A tyrosine on a β-strand stood out in the binding site of this target, the single-stranded DNA-binding protein of an Anaerolineae bacterium. The site also took in neighbouring loops and a glutamate near the C-terminus. The binder was a nanobody. No design was made or assayed, and all structures and binding effects were computed.

Target sequence: MLNVVVVEGYVTNTMWRWSGDLYFRLASYRDPDLPQKPPPQVQTDHDQTPDYLTVRVIGGAPGGLPVAVRPGQRVRIHGFLGSRPRRRTLAEVAEMAQGAPVIWAQGFDPESAVLRDEVTDVVADRIVALGRAREEEVQGP

Starting nanobody: QVQLVESGGGLVQAGGSLRLSCAASGFVSSILFTYWYRQAPGKEREWVAAIDSPDGSTEYADSVKGRFTISRDNAKNTVYLQMNSLKPEDTAVYYCYVIARDTYWGQGTQVTVSA

Here is the predicted structure of the unmutated complex.
Amino acid sequence: MLNVVVVEGYVTNTMWRWSGDLYFRLASYRDPDLPQKPPPQVQTDHDQTPDYLTVRVIGGAPGGLPVAVRPGQRVRIHGFLGSRPRRRTLAEVAEMAQGAPVIWAQGFDPESAVLRDEVTDVVADRIVALGRAREEEVQGP
Amino acid sequence: QVQLVESGGGLVQAGGSLRLSCAASGFVSSILFTYWYRQAPGKEREWVAAIDSPDGSTEYADSVKGRFTISRDNAKNTVYLQMNSLKPEDTAVYYCYVIARDTYWGQGTQVTVSA
């Protein structure tokens, strides 16, 4: 079956490693002639927000970041769409609820309750750097 | 038209403080990152600090950690660099650099730290 993606964007600060793979969030701004993302009900002058896409780099975790995968780096990803199961414990969800007191029933272990969903990744076959990394010295104005 | 205007530079004695501002206008897309860079005479431009606009996370070069603080005022569309405990080696032209749909440089503001 056909499953091919080519997407361009900026590498964000959101990165993590799992099972020998590198994951990062890509910010991909739409072309001006495409439909915009749905805004909140009250629009502002800056309502063109990027799409935030998860990129999976198979085998990309060991030995630090690949040269092309640094925050602020503009990249083109060639790959395909894949899915993975995501599991969160109820304890993890409660911690994400910030500022809300959570009380468990006596004898309940919130680490034993699991929420499951499927998330879609852009699985990278190739990453092409389209500009300089943040830490590289830059000749500007 | 997109504009970035740096301000707040000047002459200060070692151990002093300055607050730089980067005011952004004319953007039609959301800003993803704002960086501060600096360039000392005869040296290449180096990264100093970053703020990620979506979640407000910050990062710093090792040479400025604990002394400099980057922050954002969304209502004014302005990013600040609070520079404390300034040293002569901090003497440079400071530039803001914005990543949105495209990338943009400011014109720079001079910071001079006297011994």

Numbering is sequential along each chain, rather than by an antibody scheme, and residues belong to the binder unless labelled as the target's. At the start, Leu32 of CDR1 and Ile99, Arg101 and Thr103 of CDR3 surrounded that tyrosine, target Tyr10. Each trial was compared with the best design so far, called the parent sequence.

## Trial 1

Leu32 to Lys in CDR1, with Tyr35 to Arg, was predicted to destabilize the complex greatly, and no reliable pose emerged. Leu32 had packed against target Tyr10 and Ala27, and Tyr35 against target Arg134. Putting charge on a nonpolar patch, or one arginine beside another, could each explain the loss. The parent sequence was kept.

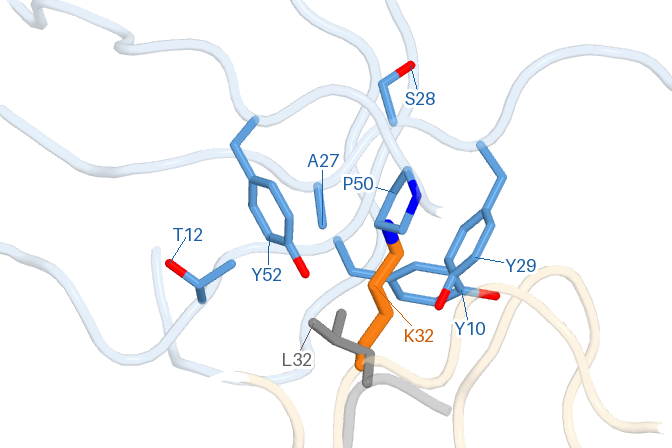
Leu32 to Lys, overlaid on the parent pose near target Tyr10 and Ala27, with the old side chain gray, the new one orange and target residues blue. Throughout, dashed lines are the polar contacts of just the one model drawn; the discussion ignores those that don't recur across predictions.

## Trial 2

For Val28 to His and Ser30 to Leu, both in CDR1, the predicted effect was positive. Val28 had only grazed the target, whereas His28 formed a main-chain hydrogen bond with target Gln48. Leu30 kept the serine's backbone bonds to target Tyr29 and Gln48 and added packing against target His46, Thr49 and Pro50. Either change may have seated CDR1 more closely on this loop. Both were carried forward.

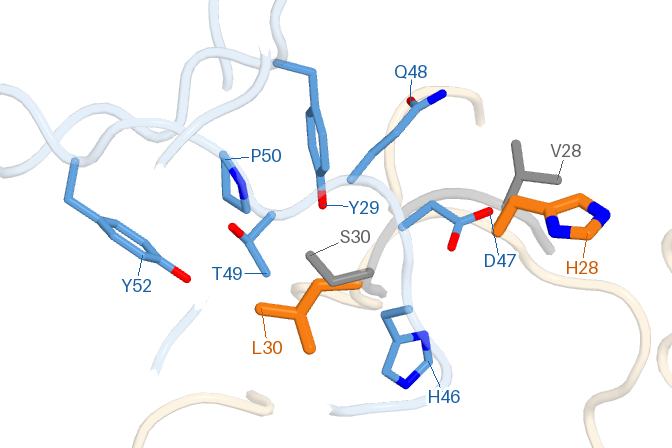
Ser30 to Leu and Val28 to His beside target Tyr29 and His46 through Pro50.

## Trial 3

Leu30 to Tyr, with Asp52 to Tyr in CDR2, was predicted to stabilize the complex. Tyr30 retained the backbone bonds and the packing on target Thr49 and Pro50, though not on target His46. Asp52 had hydrogen-bonded to target Asn13; Tyr52 instead packed against target Thr12 and Asn13, while Ser57 gained a bond to that asparagine. The broad rings may have outweighed the lost contacts of Leu32 with target Tyr29 and Trp105 with target Val138. This variant became the parent sequence.

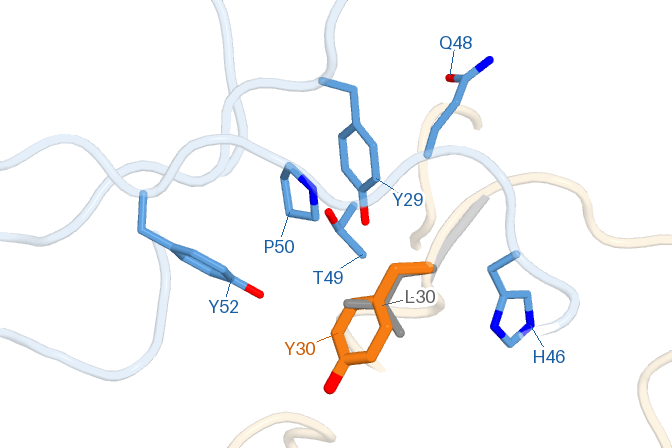
Leu30 to Tyr near target Tyr29, Gln48, Thr49 and Pro50.

## Trial 4

Phe27 to Val in CDR1 and Glu59 to Lys in CDR2 had a strongly negative predicted effect, leaving the binder's placement uncertain. Neither original residue touched the target consistently in the parent sequence, so contacts did not explain the result.

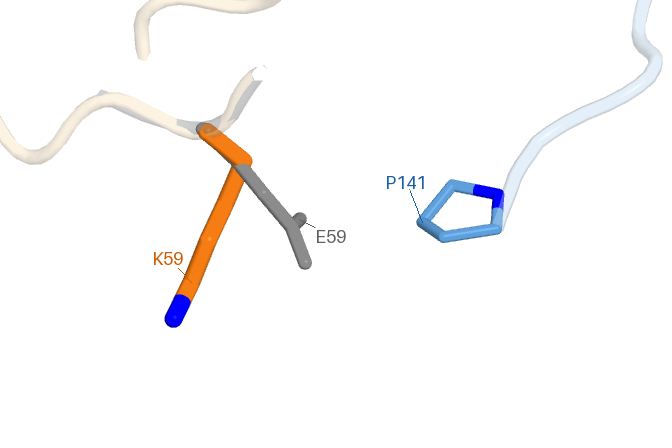
Glu59 to Lys, overlaid on the parent pose, with target Pro141.

## Trial 5

Combining Tyr30 to Ser with Asp102 to Arg in CDR3 was predicted to destabilize the complex severely, and gave no dependable pose. Serine removed the ring that had lain on target Thr49 and Pro50. Asp102 had only brushed target Tyr10, but reversing its charge may have been unfavorable with target Arg74 in the vicinity.

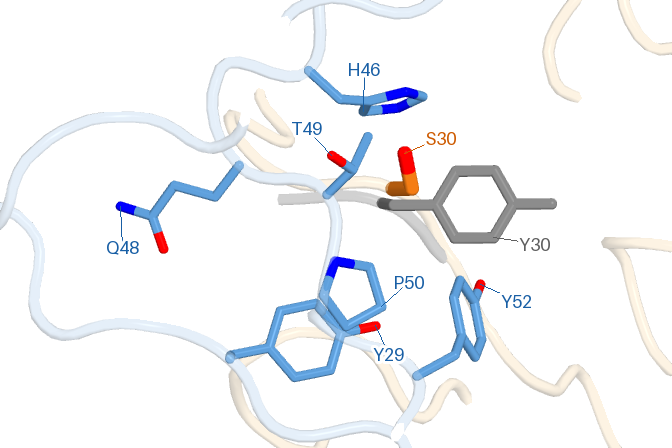
Tyr30 to Ser, overlaid on the parent pose near target Thr49 and Pro50.

## Trial 6

The predicted effect of Ser29 to Thr in CDR1 and Tyr97 to Val in CDR3 was negative. Threonine packed on target Tyr29 as serine had. Tyr97 had both hydrogen-bonded to and packed against target Glu137, and the short, nonpolar valine did neither, making it the likelier cause.

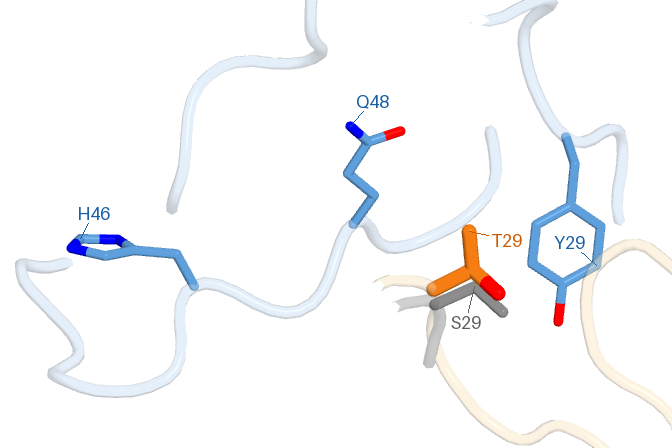
Ser29 to Thr beside target Tyr29, His46 and Gln48.

## Trial 7

Pro54 to Tyr in CDR2, with Ile99 to Phe, was predicted to destabilize the complex markedly. Tyr54 gained a hydrogen bond to target Arg25 and packed on target Tyr52, which proline had scarcely reached. Phe99 met target Tyr10 and Gly72, as isoleucine had. However, the binder shifted, and Tyr30 lost its bond to target Gln48, Phe33 its packing on target Asn13, and Tyr52 its packing on target Thr12. The added bulk seemingly displaced established contacts.

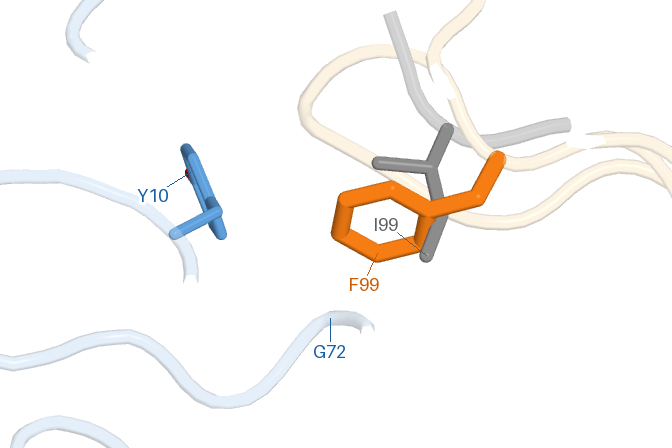
Ile99 to Phe against target Tyr10 and Gly72.

## Trial 8

His28 to Thr and Tyr30 to Ser left predicted stability essentially unchanged. Both main-chain bonds to target Gln48 disappeared, as did the packing on target Thr49 and Pro50, while Ser30 still bonded to target Tyr29. The contacts did not explain this tolerance, but it suggested that serine alone had not caused the result of trial 5. The parent sequence was retained.

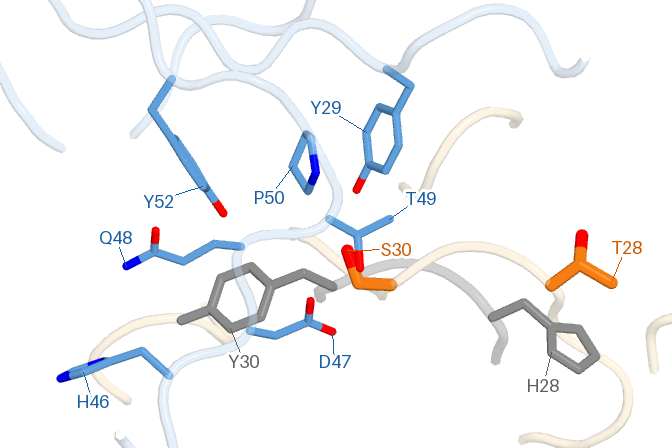
Tyr30 to Ser and His28 to Thr near target Tyr29 and Gln48 through Pro50.

## Trial 9

Ile99 to Trp and Thr103 to Tyr produced a large negative predicted effect, with no convincing arrangement of the chains. Both original residues had packed on target Tyr10, and Ile99 also on target Gly72. Two large rings probably overfilled this space.

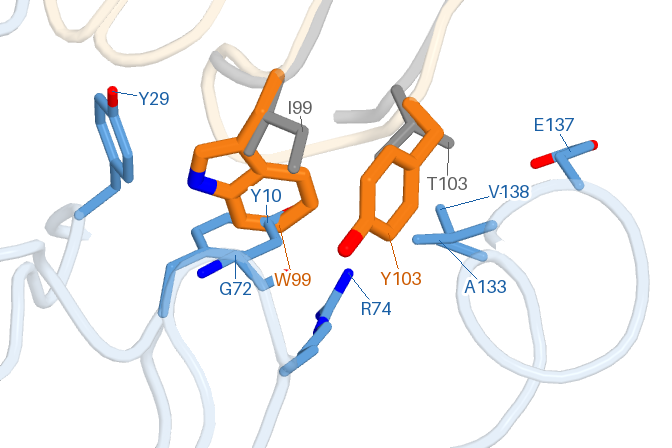
Ile99 to Trp and Thr103 to Tyr, overlaid on the parent pose near target Tyr10 and Gly72.

## Trial 10

Tyr97 to Gln with Arg101 to Pro was predicted to destabilize the complex greatly, and the pose was unresolved. Arg101 had formed a salt bridge with target Asp31, packed on target Tyr29, and hydrogen-bonded to the backbone of target Arg30 and, through its own backbone, to target Tyr10. Proline has neither the charge nor a backbone NH. The ring against target Glu137 was removed too, so the cause could not be isolated.

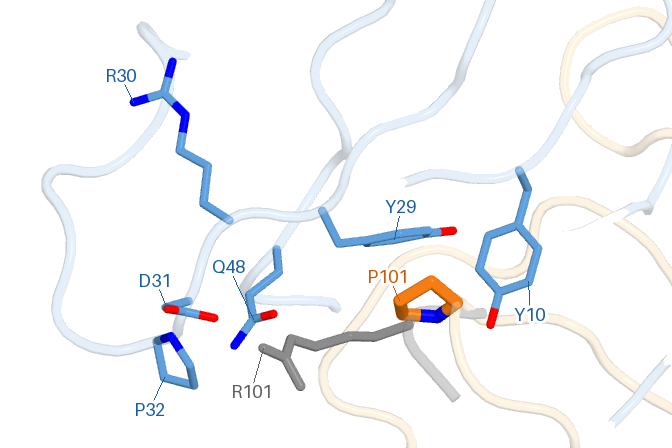
Arg101 to Pro, overlaid on the parent pose near target Tyr10 and Tyr29 through Asp31.

## Trial 11

For Ala100 to Trp and Thr103 to Gly in CDR3, the predicted effect was strongly negative, with no trustworthy pose. Ala100 had lightly touched target Tyr10 and Tyr29, where tryptophan may not have fitted. Glycine removed the side chain that packed on target Tyr10 and may have loosened the loop.

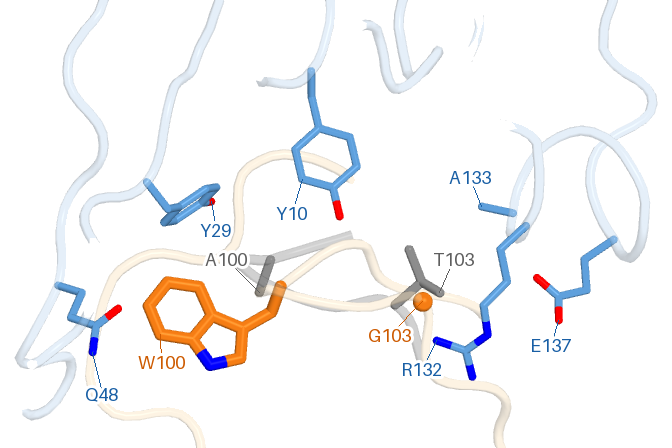
Thr103 to Gly and Ala100 to Trp, overlaid on the parent pose near target Tyr10 and Tyr29.

## Trial 12

Glu59 to Leu and Tyr97 to Ile were predicted to destabilize the complex. Leu59 gained packing on target Pro141, but Ile97 lost the contacts with target Glu137. As in trial 6, an aliphatic side chain appeared a poor substitute for a ring whose hydroxyl could reach the carboxylate.

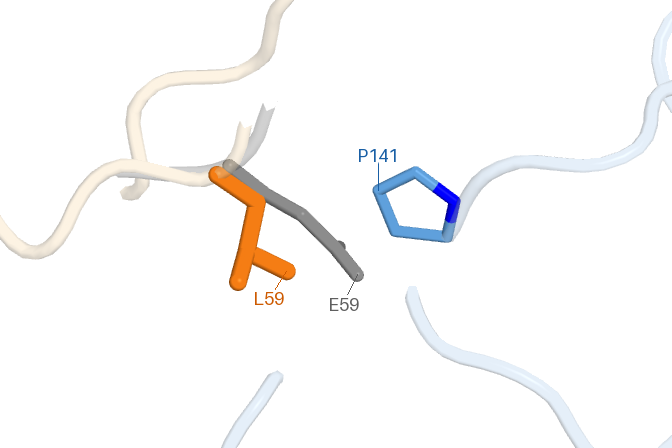
Glu59 to Leu beside target Pro141.

## Trial 13

With His28 to Tyr and Asp102 to Glu, the predicted effect was neutral. Tyr28 lost the main-chain bond to target Gln48. The longer Glu102 formed a salt bridge with target Arg74, and the backbone of Ala100 gained a bond to target Tyr10. Gains and losses may have cancelled, and the parent sequence stood.

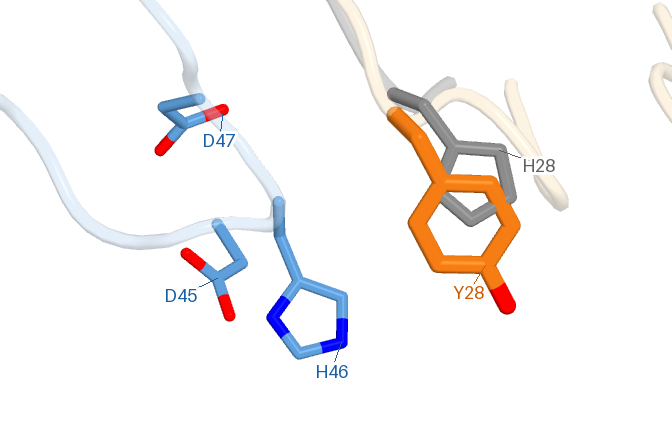
His28 to Tyr near target Asp45, His46 and Asp47.

## Trial 14

Tyr30 to Ser and Tyr52 to Asp, both returns to starting residues, had a negative predicted effect. Ser30 kept the backbone bonds, added another hydrogen bond to target Gln48 and touched target Thr49, but not target Pro50. Asp52 hardly reached target Asn13, and the Ser57 bond to it was lost. Since Ser30 was tolerated in trial 8, losing Tyr52 was the more probable cause.

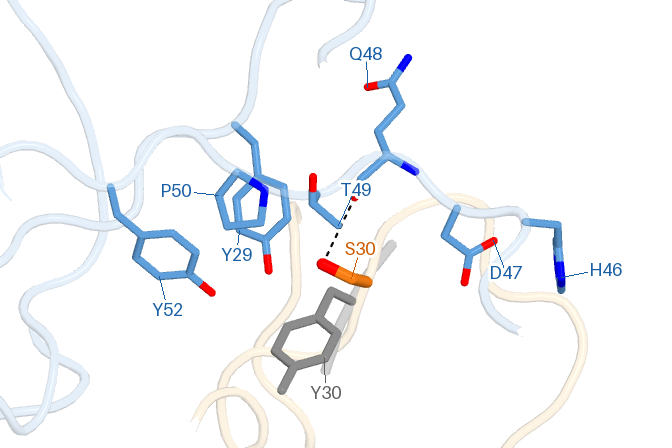
Tyr30 to Ser beside target Tyr29, Gln48, Thr49 and Pro50.

## Trial 15

Tyr30 to Phe with Asp102 to Val was predicted to destabilize the complex severely, and no pose could be assigned with confidence. Phenylalanine lacked only the hydroxyl, and the bonds of Tyr30 had come from its backbone. Suspicion therefore fell on position 102, although its faint contact with target Tyr10 offered no explanation.

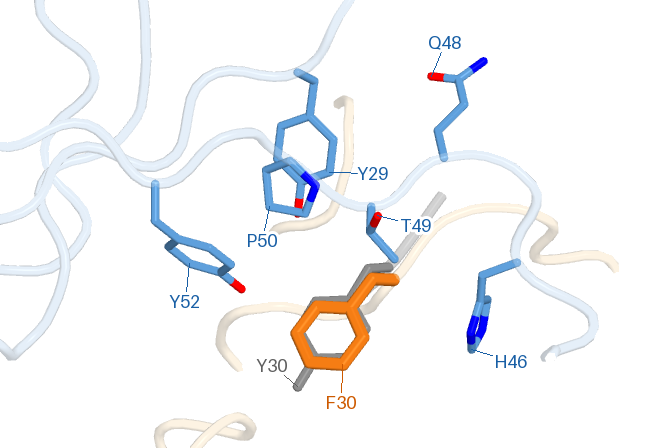
Tyr30 to Phe, overlaid on the parent pose near target Thr49 and Pro50.

## Trial 16

The predicted effect of Arg101 to Phe and Asp102 to Ile was large and negative, again without a reliable pose. Phenylalanine could neither pair with target Asp31 nor replace the side-chain bond to target Arg30. Isoleucine also removed the acid at position 102, so either mutation could have been responsible.

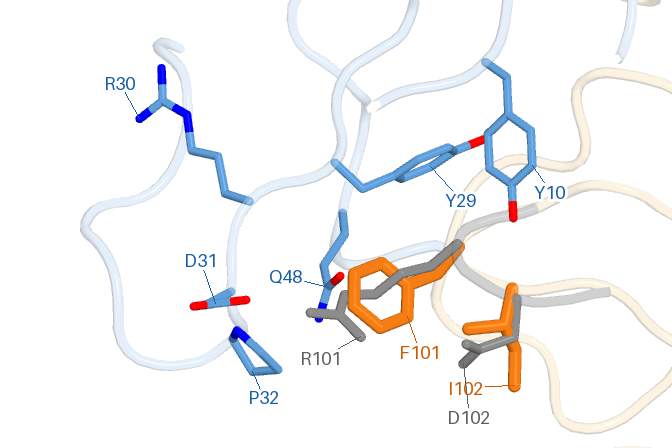
Arg101 to Phe and Asp102 to Ile, overlaid on the parent pose near target Tyr10 and Tyr29 through Asp31.

## Trial 17

Ser29 to Leu and Tyr30 to Asn were predicted to destabilize the complex strongly, leaving the binding mode undefined. Leucine may have crowded target Tyr29, against which the small serine had rested, while asparagine gave up the ring on target Thr49 and Pro50.

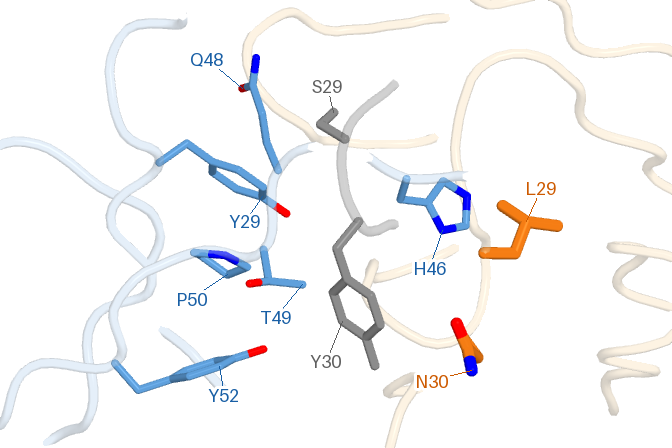
Tyr30 to Asn and Ser29 to Leu, overlaid on the parent pose near target Tyr29, Thr49 and Pro50.

## Trial 18

Phe33 to Leu in CDR1, with Glu59 to Gln, had a strongly negative predicted effect. Phe33 had covered target Thr12, Asn13, Pro71 and Gly72, whereas leucine only grazed the asparagine and glycine. Gln59 made marginal contact with target Asn13 and Pro141. The binder moved and Ser57 lost its hydrogen bond, suggesting that the flat ring had helped fix the pose.

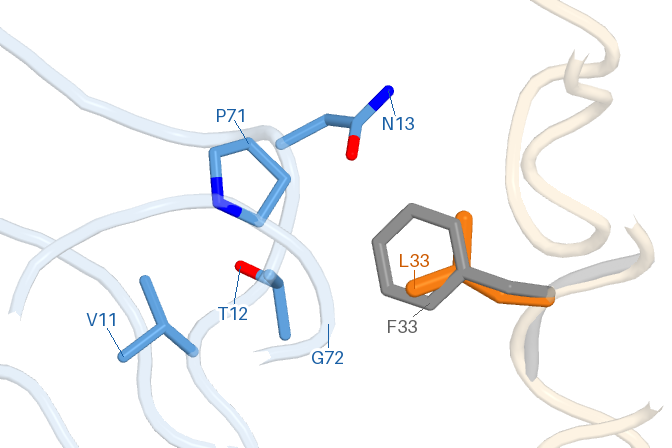
Phe33 to Leu beside target Thr12, Asn13, Pro71 and Gly72.

## Final design

The best design was that of trial 3, carrying Val28 to His, Ser30 to Tyr and Asp52 to Tyr. Its predicted stability was far above that of the start, and its interface was modelled with moderate confidence.

Final sequence: QVQLVESGGGLVQAGGSLRLSCAASGFHSYILFTYWYRQAPGKEREWVAAIYSPDGSTEYADSVKGRFTISRDNAKNTVYLQMNSLKPEDTAVYYCYVIARDTYWGQGTQVTVSA

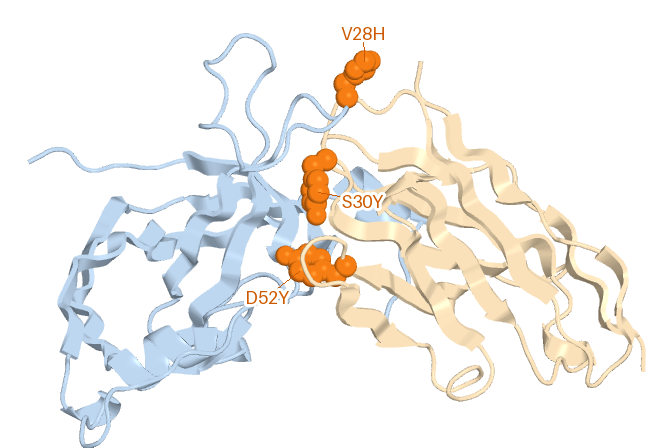
The final complex, with the target pale blue, the binder pale orange and side chains differing from the start as orange spheres.

Because mutations came in pairs, preferences at single positions remained inferences. The predictions favored modest side chains around target Tyr10 (Leu32, Ile99, Ala100 and Thr103), a small residue at position 29, and Arg101 reaching target Asp31. They favored aromatic rings on the surrounding surface: Phe33 and Tyr52 at target Thr12 and Asn13, and Tyr97 with its hydroxyl at target Glu137. Positions 28 and 30, along the loop bearing target Gln48, were more permissive, while position 102 fared well only as an acid. The predictions argued against extra bulk or lysine beside target Tyr10, removal of the CDR3 charges, and new contacts that displaced the existing pose.